The binder covers a broad surface of its target, an Imm52 family immunity protein from Arthrobacter, taking in a set of strands and the loops and helices around them. It is a minibinder of 68 residues that meets this surface with an N-terminal loop, a long first helix and part of a second helix. All structures and binding effects described here are inferred by computation, and none has been measured.

Target sequence: MKKTVADLFSPEDGSAFIPLMWGGRKEEPADVAARADATMSALVHSVPEDSSWELFWMRIADDDLSYSPAPITAAGLAALASRQARRDATYKLSEATTLQLLLFAGNTDTGPLASFALSAGAEQTYVGNSCTVVLEQEYPLGTAEAAVDLFRELVRIWQPESAILCTDRTVTEIDDLYATYAGYATWISEGTFGVPPGLRSAAWEHFGDGTLLTAVNGQ

Starting binder sequence: SLSLIKLDFKKSEEERKKRIEFLRLTVILYFGYELKKEYLKSGGDENSEKILELRKEFKRMLKLFEKV

Folding the sequences together gives this model.
């Protein structure tokens, strides 16, 4: 039997929520689109091969109320991002490239299986650049190891300063502003945050130019 | 299920401020996603019960960052 996000993180915890965040970093729309294309591939590849679903990508249509097919190539995503940037300049200036893409299984009636939204490529930002990946409760992730492998791949793709693998409940229970939350997995750039201390409750691993902390829940 | 692990590094004030800003961004990104999802599900009803509930919770969470 295949495990879903709900099986791995408990049904009452909600969807998996994976924000990847960094400060100002100028990136051309084509480079952002290449990272988005890689993210699409990672999310499809992480679905177990024995799934019988027809997977397809959608974007939010221009009316903000419906879905339209998404480009599935880097060039198509770059063209989409460029069109959205021109539209933003008409109404309000935006320094970042934005995209939102949704992965469906079979049809659009029951909502997406996974999605991501990004705002990236701004050299100066007070809100920050980000890519946020959401895996809905029905996403067939398979194992906890597969979840951490996807998380590593997302960190590799986006090269953030901070990334967290957590759930809806994790976010709504934030209550201490002077602590860094580790979630089920956390990646911290060494250049920005230094090397974190080892913890008994977390596995510690050097990964890329930072540290990956994985919660060890074997109490 | 897994639990949050809270970390407190002994870091400069600048690094601590950046951790708090990324935590604030996490909250903003979460509620932005949830509000958009519910807006689409409701057919654009900005006053649906779930949207009003999300806005109330978002406001509550943002007040945590005003106490810094």

Substitutions always refer to the binder. Each design is made from, and compared with, the working design, meaning the best one so far. At first this is the starting binder.

What does p.Ser1Met + p.Tyr33Ser do? Binder Ser1, at the tip of the loop, grazes target Phe9, Ser10 and Asn217. Binder Tyr33, in the first helix, rests on target Val134 and hydrogen-bonds to Glu136.

Result: The design ranks far lower and cannot be placed reliably on the target. Losing the ring against target Val134 is a plausible cause, although the two substitutions are not tested separately.

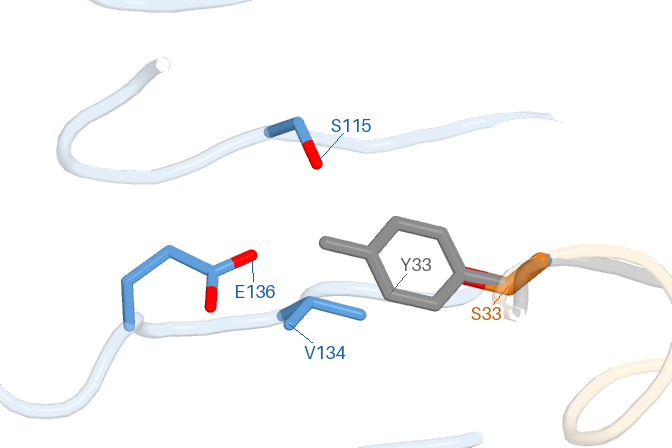
The p.Tyr33Ser variant laid onto the earlier pose, with the old side chain gray, the new one orange, and target Ser115, Val134 and Glu136 blue. These views use one predicted model apiece and draw its polar contacts as dashes; some don't hold up in repeat predictions, and the text doesn't count them.

How does p.Tyr30Lys + p.Glu57Lys fare? In the binder's first helix, Tyr30 lies against target Phe17, Asp168, Val171 and Thr172. In its second, Glu57 only brushes target Thr172.

Result: This is a much poorer predicted binder, with no dependable pose. A flexible, charged lysine may be a poor substitute for a ring on this partly nonpolar patch.

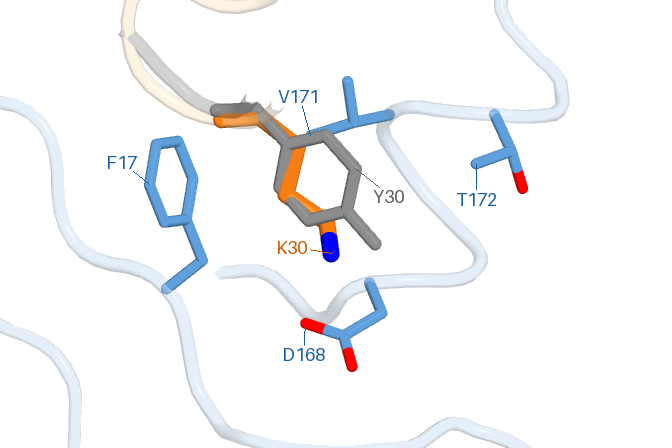
The p.Tyr30Lys variant laid onto the earlier pose, beside target Phe17, Asp168, Val171 and Thr172.

What follows from p.Phe22Leu + p.Thr26Tyr, a turn apart in the first helix? Binder Phe22 contacts target Met21, Trp22, Glu161, Ser162 and Phe193, while binder Thr26 lightly meets target Phe17, Pro19, Met21, Ile164 and Val171.

Result: The pair ranks far worse, and its placement is uncertain. Leucine may underfill one site, tyrosine may crowd the other, or both.

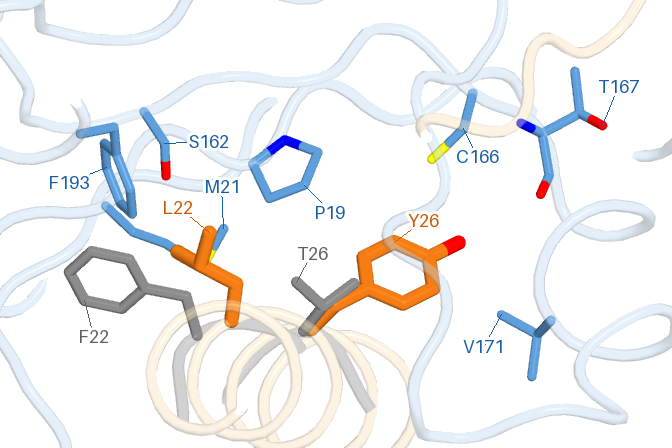
Close-up of p.Phe22Leu + p.Thr26Tyr with target Pro19, Met21, Ser162, Val171 and Phe193.

What about p.Leu2Ile + p.Phe22Ala? Binder Leu2, in the loop, leans on target Tyr184 and Asn217, and binder Phe22 occupies the patch around target Met21 and Phe193.

Result: The design ranks much lower, and no trustworthy pose emerges. Removing an entire ring seems likelier to matter than exchanging leucine for its isomer, but either could contribute.

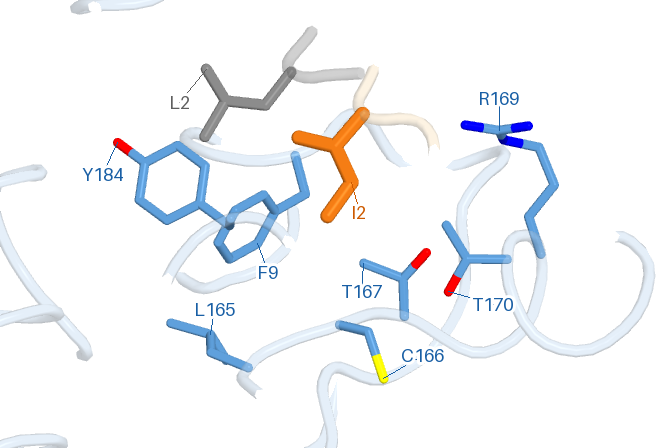
Close-up of p.Leu2Ile with target Phe9, Arg169, Thr170 and Tyr184.

Where does p.Asp8Tyr + p.Leu40Arg rank? The binder's loop residue Asp8 skims target Tyr178. Its Leu40, late in the first helix, sits against target Ile60 and Leu65.

Result: It ranks far below the working design, with its position unresolved. One possible reason is that arginine brings a charge to a greasy patch.

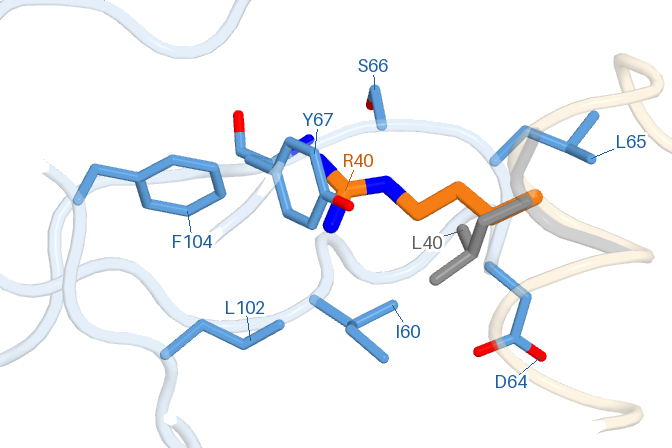
The p.Leu40Arg variant laid onto the earlier pose, near target Ile60, Asp64, Leu65 and Tyr67.

What happens with p.Leu25Tyr + p.Glu57Arg? Binder Leu25, in the first helix, fits against target Met21, Val127 and Gly128. Binder Glu57 has only its glancing contact with target Thr172.

Result: A far poorer predicted binder emerges, without a reliable arrangement on the target. Tyrosine may be too bulky so near the target's backbone, though the charge reversal could also matter.

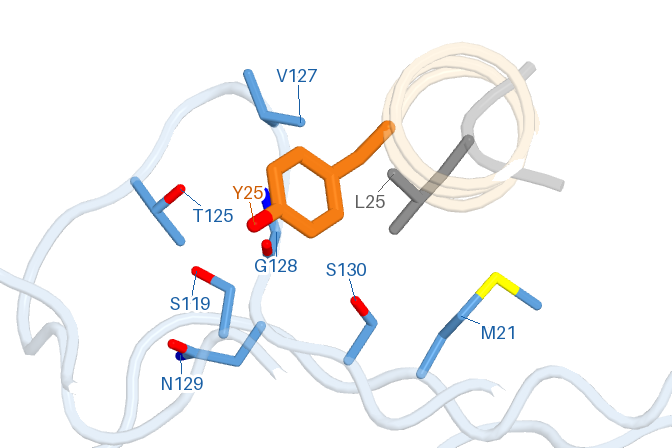
The p.Leu25Tyr variant laid onto the earlier pose, with target Met21, Val127, Gly128 and Ser130.

How does the loop take p.Leu2Phe + p.Lys11Arg? Binder Leu2 contacts target Tyr184 and Asn217, whereas binder Lys11 hardly reaches target Phe193 and Val195.

Result: This design ranks much worse, so the starting binder remains the working design. The pose is too uncertain for contacts to explain why.

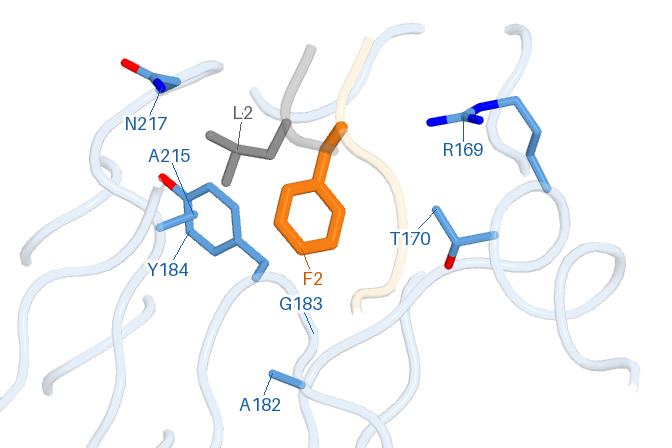
Close-up of p.Leu2Phe with target Arg169, Tyr184, Ala215 and Asn217.

What comes of p.Arg19Tyr + p.Glu34Lys, both in the first helix? Binder Arg19 lies against target Thr180, and binder Glu34 sits near target Asp168, which is also negative.

Result: The design ranks higher and becomes the working design, carrying both substitutions forward. Binder Tyr19 settles against target Ile188 and Phe193, and binder Lys34 forms a salt bridge with target Asp168. Elsewhere, binder Phe22 loses contact with target Trp22 and Glu161. The gain probably reflects new nonpolar packing, relief of charge repulsion, or both.

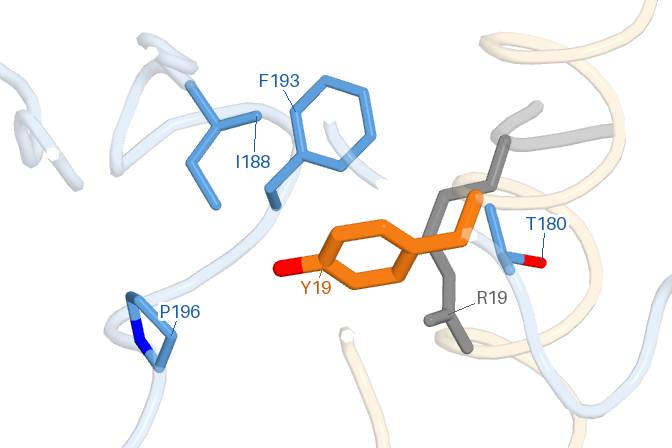
Close-up of p.Arg19Tyr with target Thr180, Ile188, Phe193 and Pro196.

What is the effect of p.Ser1Tyr + p.Phe65Val? Binder Ser1 now grazes target Leu8, and binder Phe65, in the second helix, rests on target Leu177.

Result: The pair ranks far lower. Binder Tyr1 gains packing against target Phe9 and Ser10, but binder Val65 only brushes target Ile174, and binder Ile20 also loses target Leu177. Uncovering that leucine may cost more than the new N-terminal contacts return.

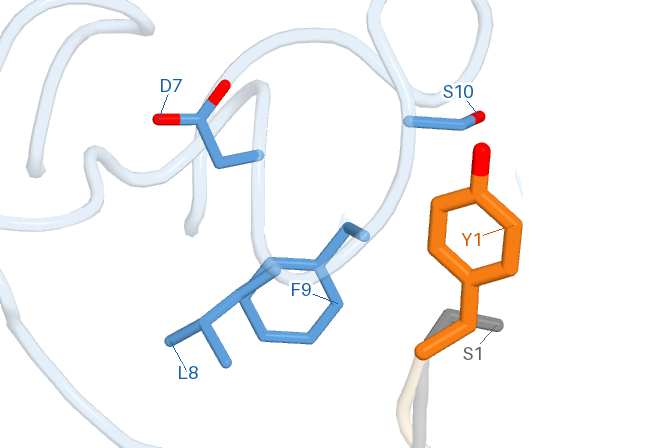
Close-up of p.Ser1Tyr with target Asp7, Leu8, Phe9 and Ser10.

How does p.Ser1Met + p.Ser3Pro compare? Both binder serines make only light contact, the first with target Leu8 and the other with target Gly183, Tyr184, Ala215 and Val216.

Result: It ranks about level with the working design, which is kept. Binder Pro3 lies against target Ala215 and Asn217, while binder Met1 stays loosely engaged. Tolerance of methionine here suggests that p.Tyr33Ser is the costlier half of its earlier pairing.

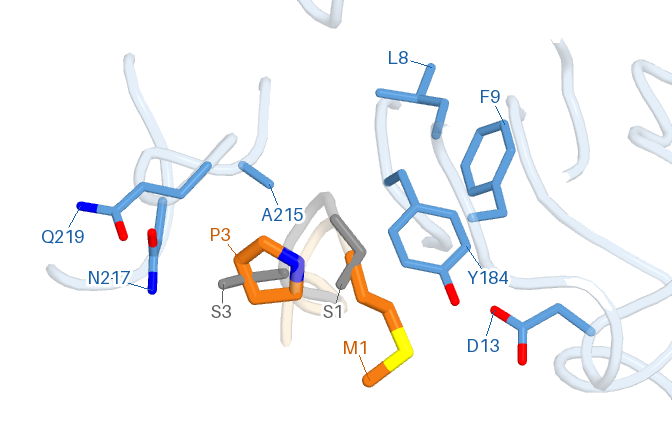
Close-up of p.Ser1Met + p.Ser3Pro with target Leu8, Phe9, Ala215 and Asn217.

What does p.Leu29Asn + p.Tyr33His do in the first helix? Binder Leu29 touches target Met21 and Ser130. Binder Tyr33 rests on target Val134 and hydrogen-bonds to Glu136.

Result: This is a better predicted binder, and both substitutions enter the working design. Binder Asn29 hydrogen-bonds to target Ser130 and Thr132, and binder His33 keeps target Val134 without the bond to Glu136. An amide plausibly suits these strand hydroxyls better than leucine does. The binder's N-terminal loop also gains hydrogen bonds to target Arg169 and Glu173, so the benefit may not be wholly local.

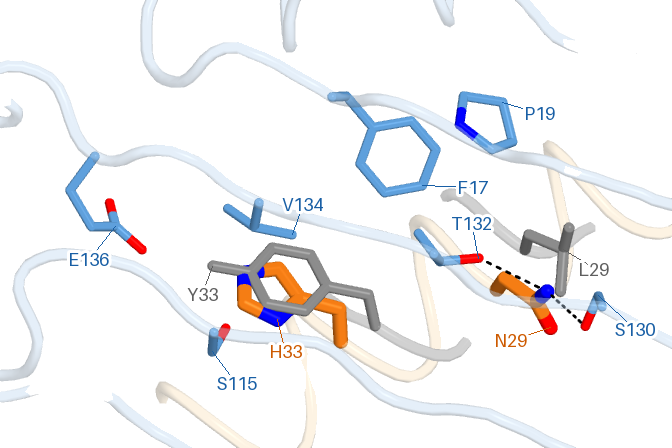
Close-up of p.Leu29Asn + p.Tyr33His with target Ser130, Thr132, Val134 and Glu136.

Where does p.Tyr30Lys + p.Leu40Ile land? Binder Tyr30 now contacts target Phe17, Asp168 and Val171, and binder Leu40 contacts target Ile60, Leu65 and Tyr67.

Result: The design ranks far worse. Binder Lys30 keeps those neighbours and even adds a salt bridge to target Asp168, but binder Ile40 loses target Ile60, and the loop loses hydrogen bonds to target Arg169 and Glu173. Both designs containing p.Tyr30Lys fall steeply, which suggests that the ring matters, though neither isolates it.

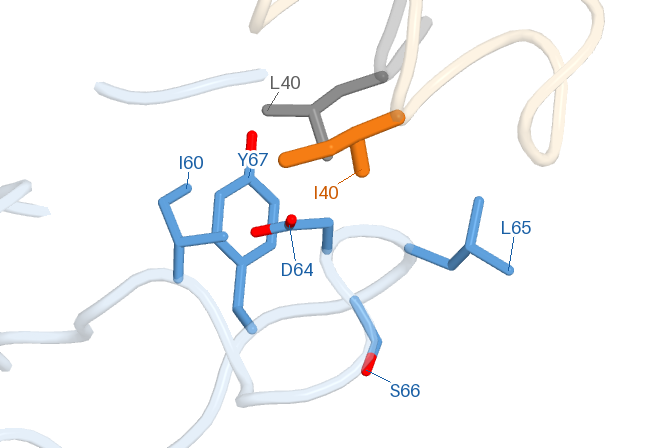
Close-up of p.Leu40Ile with target Ile60, Leu65 and Tyr67.

What follows from p.Leu7Met + p.Phe9Pro in the loop? Binder Leu7 pairs its backbone with target Thr180 and nestles against Ala182, Leu199 and Leu213. Binder Phe9 sits among target Thr180, Ile188 and the stretch from Phe193 to Pro197.

Result: This pair ranks lower. Binder Pro9 makes no lasting contact, and the backbone pairing shifts, joining binder Met7 to target Tyr178 and binder Ile5 to target Thr180. The loop appears to slip once its hydrophobic anchors change.

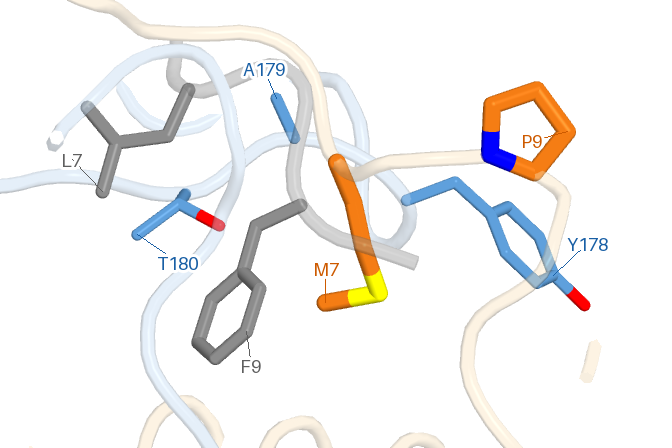
Close-up of p.Leu7Met + p.Phe9Pro, with the old binder laid onto the new pose beside target Tyr178, Ala179 and Thr180.

How does the first helix take p.Lys18Arg + p.Lys34Arg? Binder Lys18 lies along target Phe193, and binder Lys34 has its salt bridge to target Asp168.

Result: The ranking is essentially unchanged, and the working design stays. Binder Arg18 keeps target Phe193 and adds a salt bridge to Glu161 and a hydrogen bond to the backbone of Trp22. Binder Arg34 scarcely meets target Asp168, so a gain and a loss may cancel.

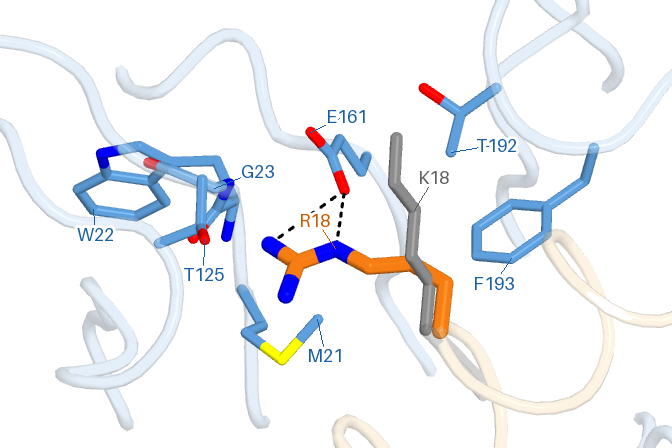
Close-up of p.Lys18Arg with target Trp22, Glu161 and Phe193.

What about p.Ser3Asn + p.Ile5Met in the loop? Binder Ser3 hydrogen-bonds to target Glu173. Binder Ile5 pairs its backbone with target Ala182 and touches Leu199.

Result: The design ranks about the same and is not adopted. Binder Asn3 bonds to target Arg169 instead, and binder Met5 keeps the old contacts while adding packing against target Ala182. Preserved backbone pairing may explain the tolerance.

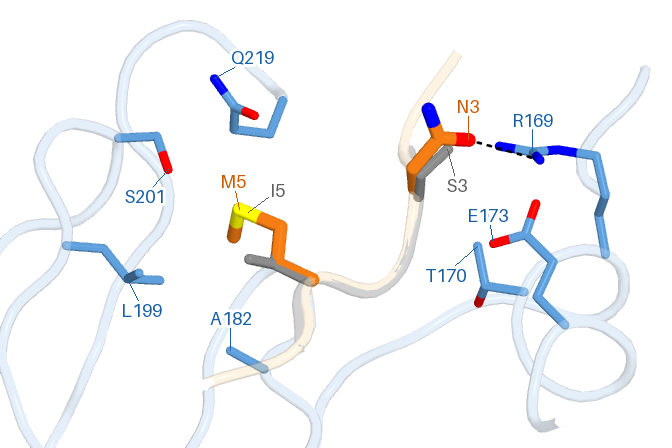
Close-up of p.Ser3Asn + p.Ile5Met with target Arg169, Glu173, Ala182 and Leu199.

What happens with p.Lys6Asn + p.Phe9Arg? Binder Lys6, in the loop, forms a salt bridge with target Asp175 and lies against Ala179 and Tyr181. Binder Phe9 fills the site around target Ile188, Phe193 and Pro196.

Result: It is a poorer predicted binder. Neither new residue holds a stable contact, and the start of the loop loses hydrogen bonds. Arginine probably suits the nonpolar site badly, but the missing salt bridge may count too.

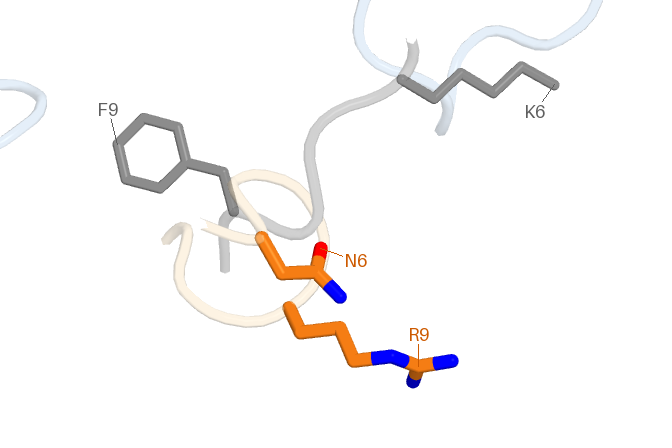
Close-up of p.Lys6Asn + p.Phe9Arg, with the old binder laid onto the new pose and no target residue near enough to draw.

How does p.Ile5Thr + p.Glu21Tyr fare? Binder Ile5 pairs with the backbone of target Ala182 and contacts Leu199. Binder Glu21, in the first helix, just reaches target Tyr126.

Result: The design ranks roughly even, leaving the working design in place. Binder Thr5 retains the old contacts, and binder Tyr21 rests on target Gly128 and hydrogen-bonds to its backbone. Binder Phe22 trades target Ala163 and Ile164 for Trp22 and Glu161, so packing seems rearranged rather than improved.

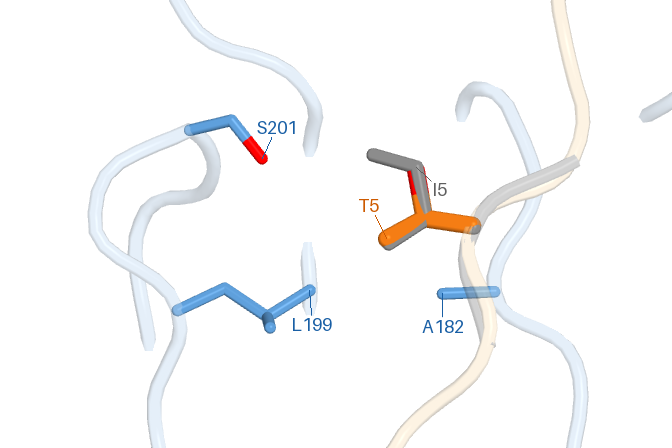
Close-up of p.Ile5Thr with target Ala182, Leu199 and Ser201.

The best design overall carries p.Arg19Tyr + p.Leu29Asn + p.Tyr33His + p.Glu34Lys. It is a far better predicted binder than the starting one, and its interface is modelled with confidence.

Final sequence: SLSLIKLDFKKSEEERKKYIEFLRLTVINYFGHKLKKEYLKSGGDENSEKILELRKEFKRMLKLFEKV

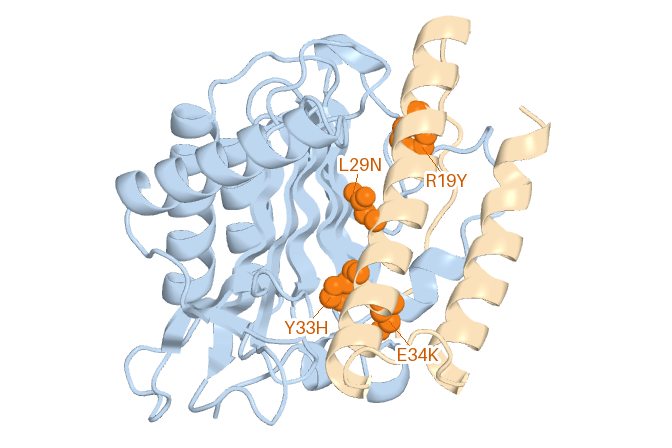
The whole final complex, with the target pale blue, the binder pale orange and the side chains that differ from the start as orange spheres.

For this target, the predictions favor a first helix that combines nonpolar packing with well-matched polar groups. They favor aromatic rings at binder positions 19, 22 and 30, facing target Phe193, Met21 and Phe17 respectively, and leucines at binder positions 25 and 40. They also favor binder Asn29 beside target Ser130 and Thr132, a ring such as binder His33 over target Val134, and binder Lys34 rather than an acid near target Asp168.

Outside that helix, the favored binder loop pairs its backbone with target Thr180 and Ala182, anchored by hydrophobic binder Leu7 and Phe9, with binder Lys6 opposite target Asp175. In the second helix, binder Phe65 helps cover target Leu177. Binder positions 1, 3, 5, 18 and 21 accept some variation without evident gain.

The predictions argue against shrinking the binder's phenylalanines, putting charges at its positions 9, 30 or 40, or introducing tyrosine at 25 or 26. Because every substitution is tested with a partner, each of these preferences remains an inference.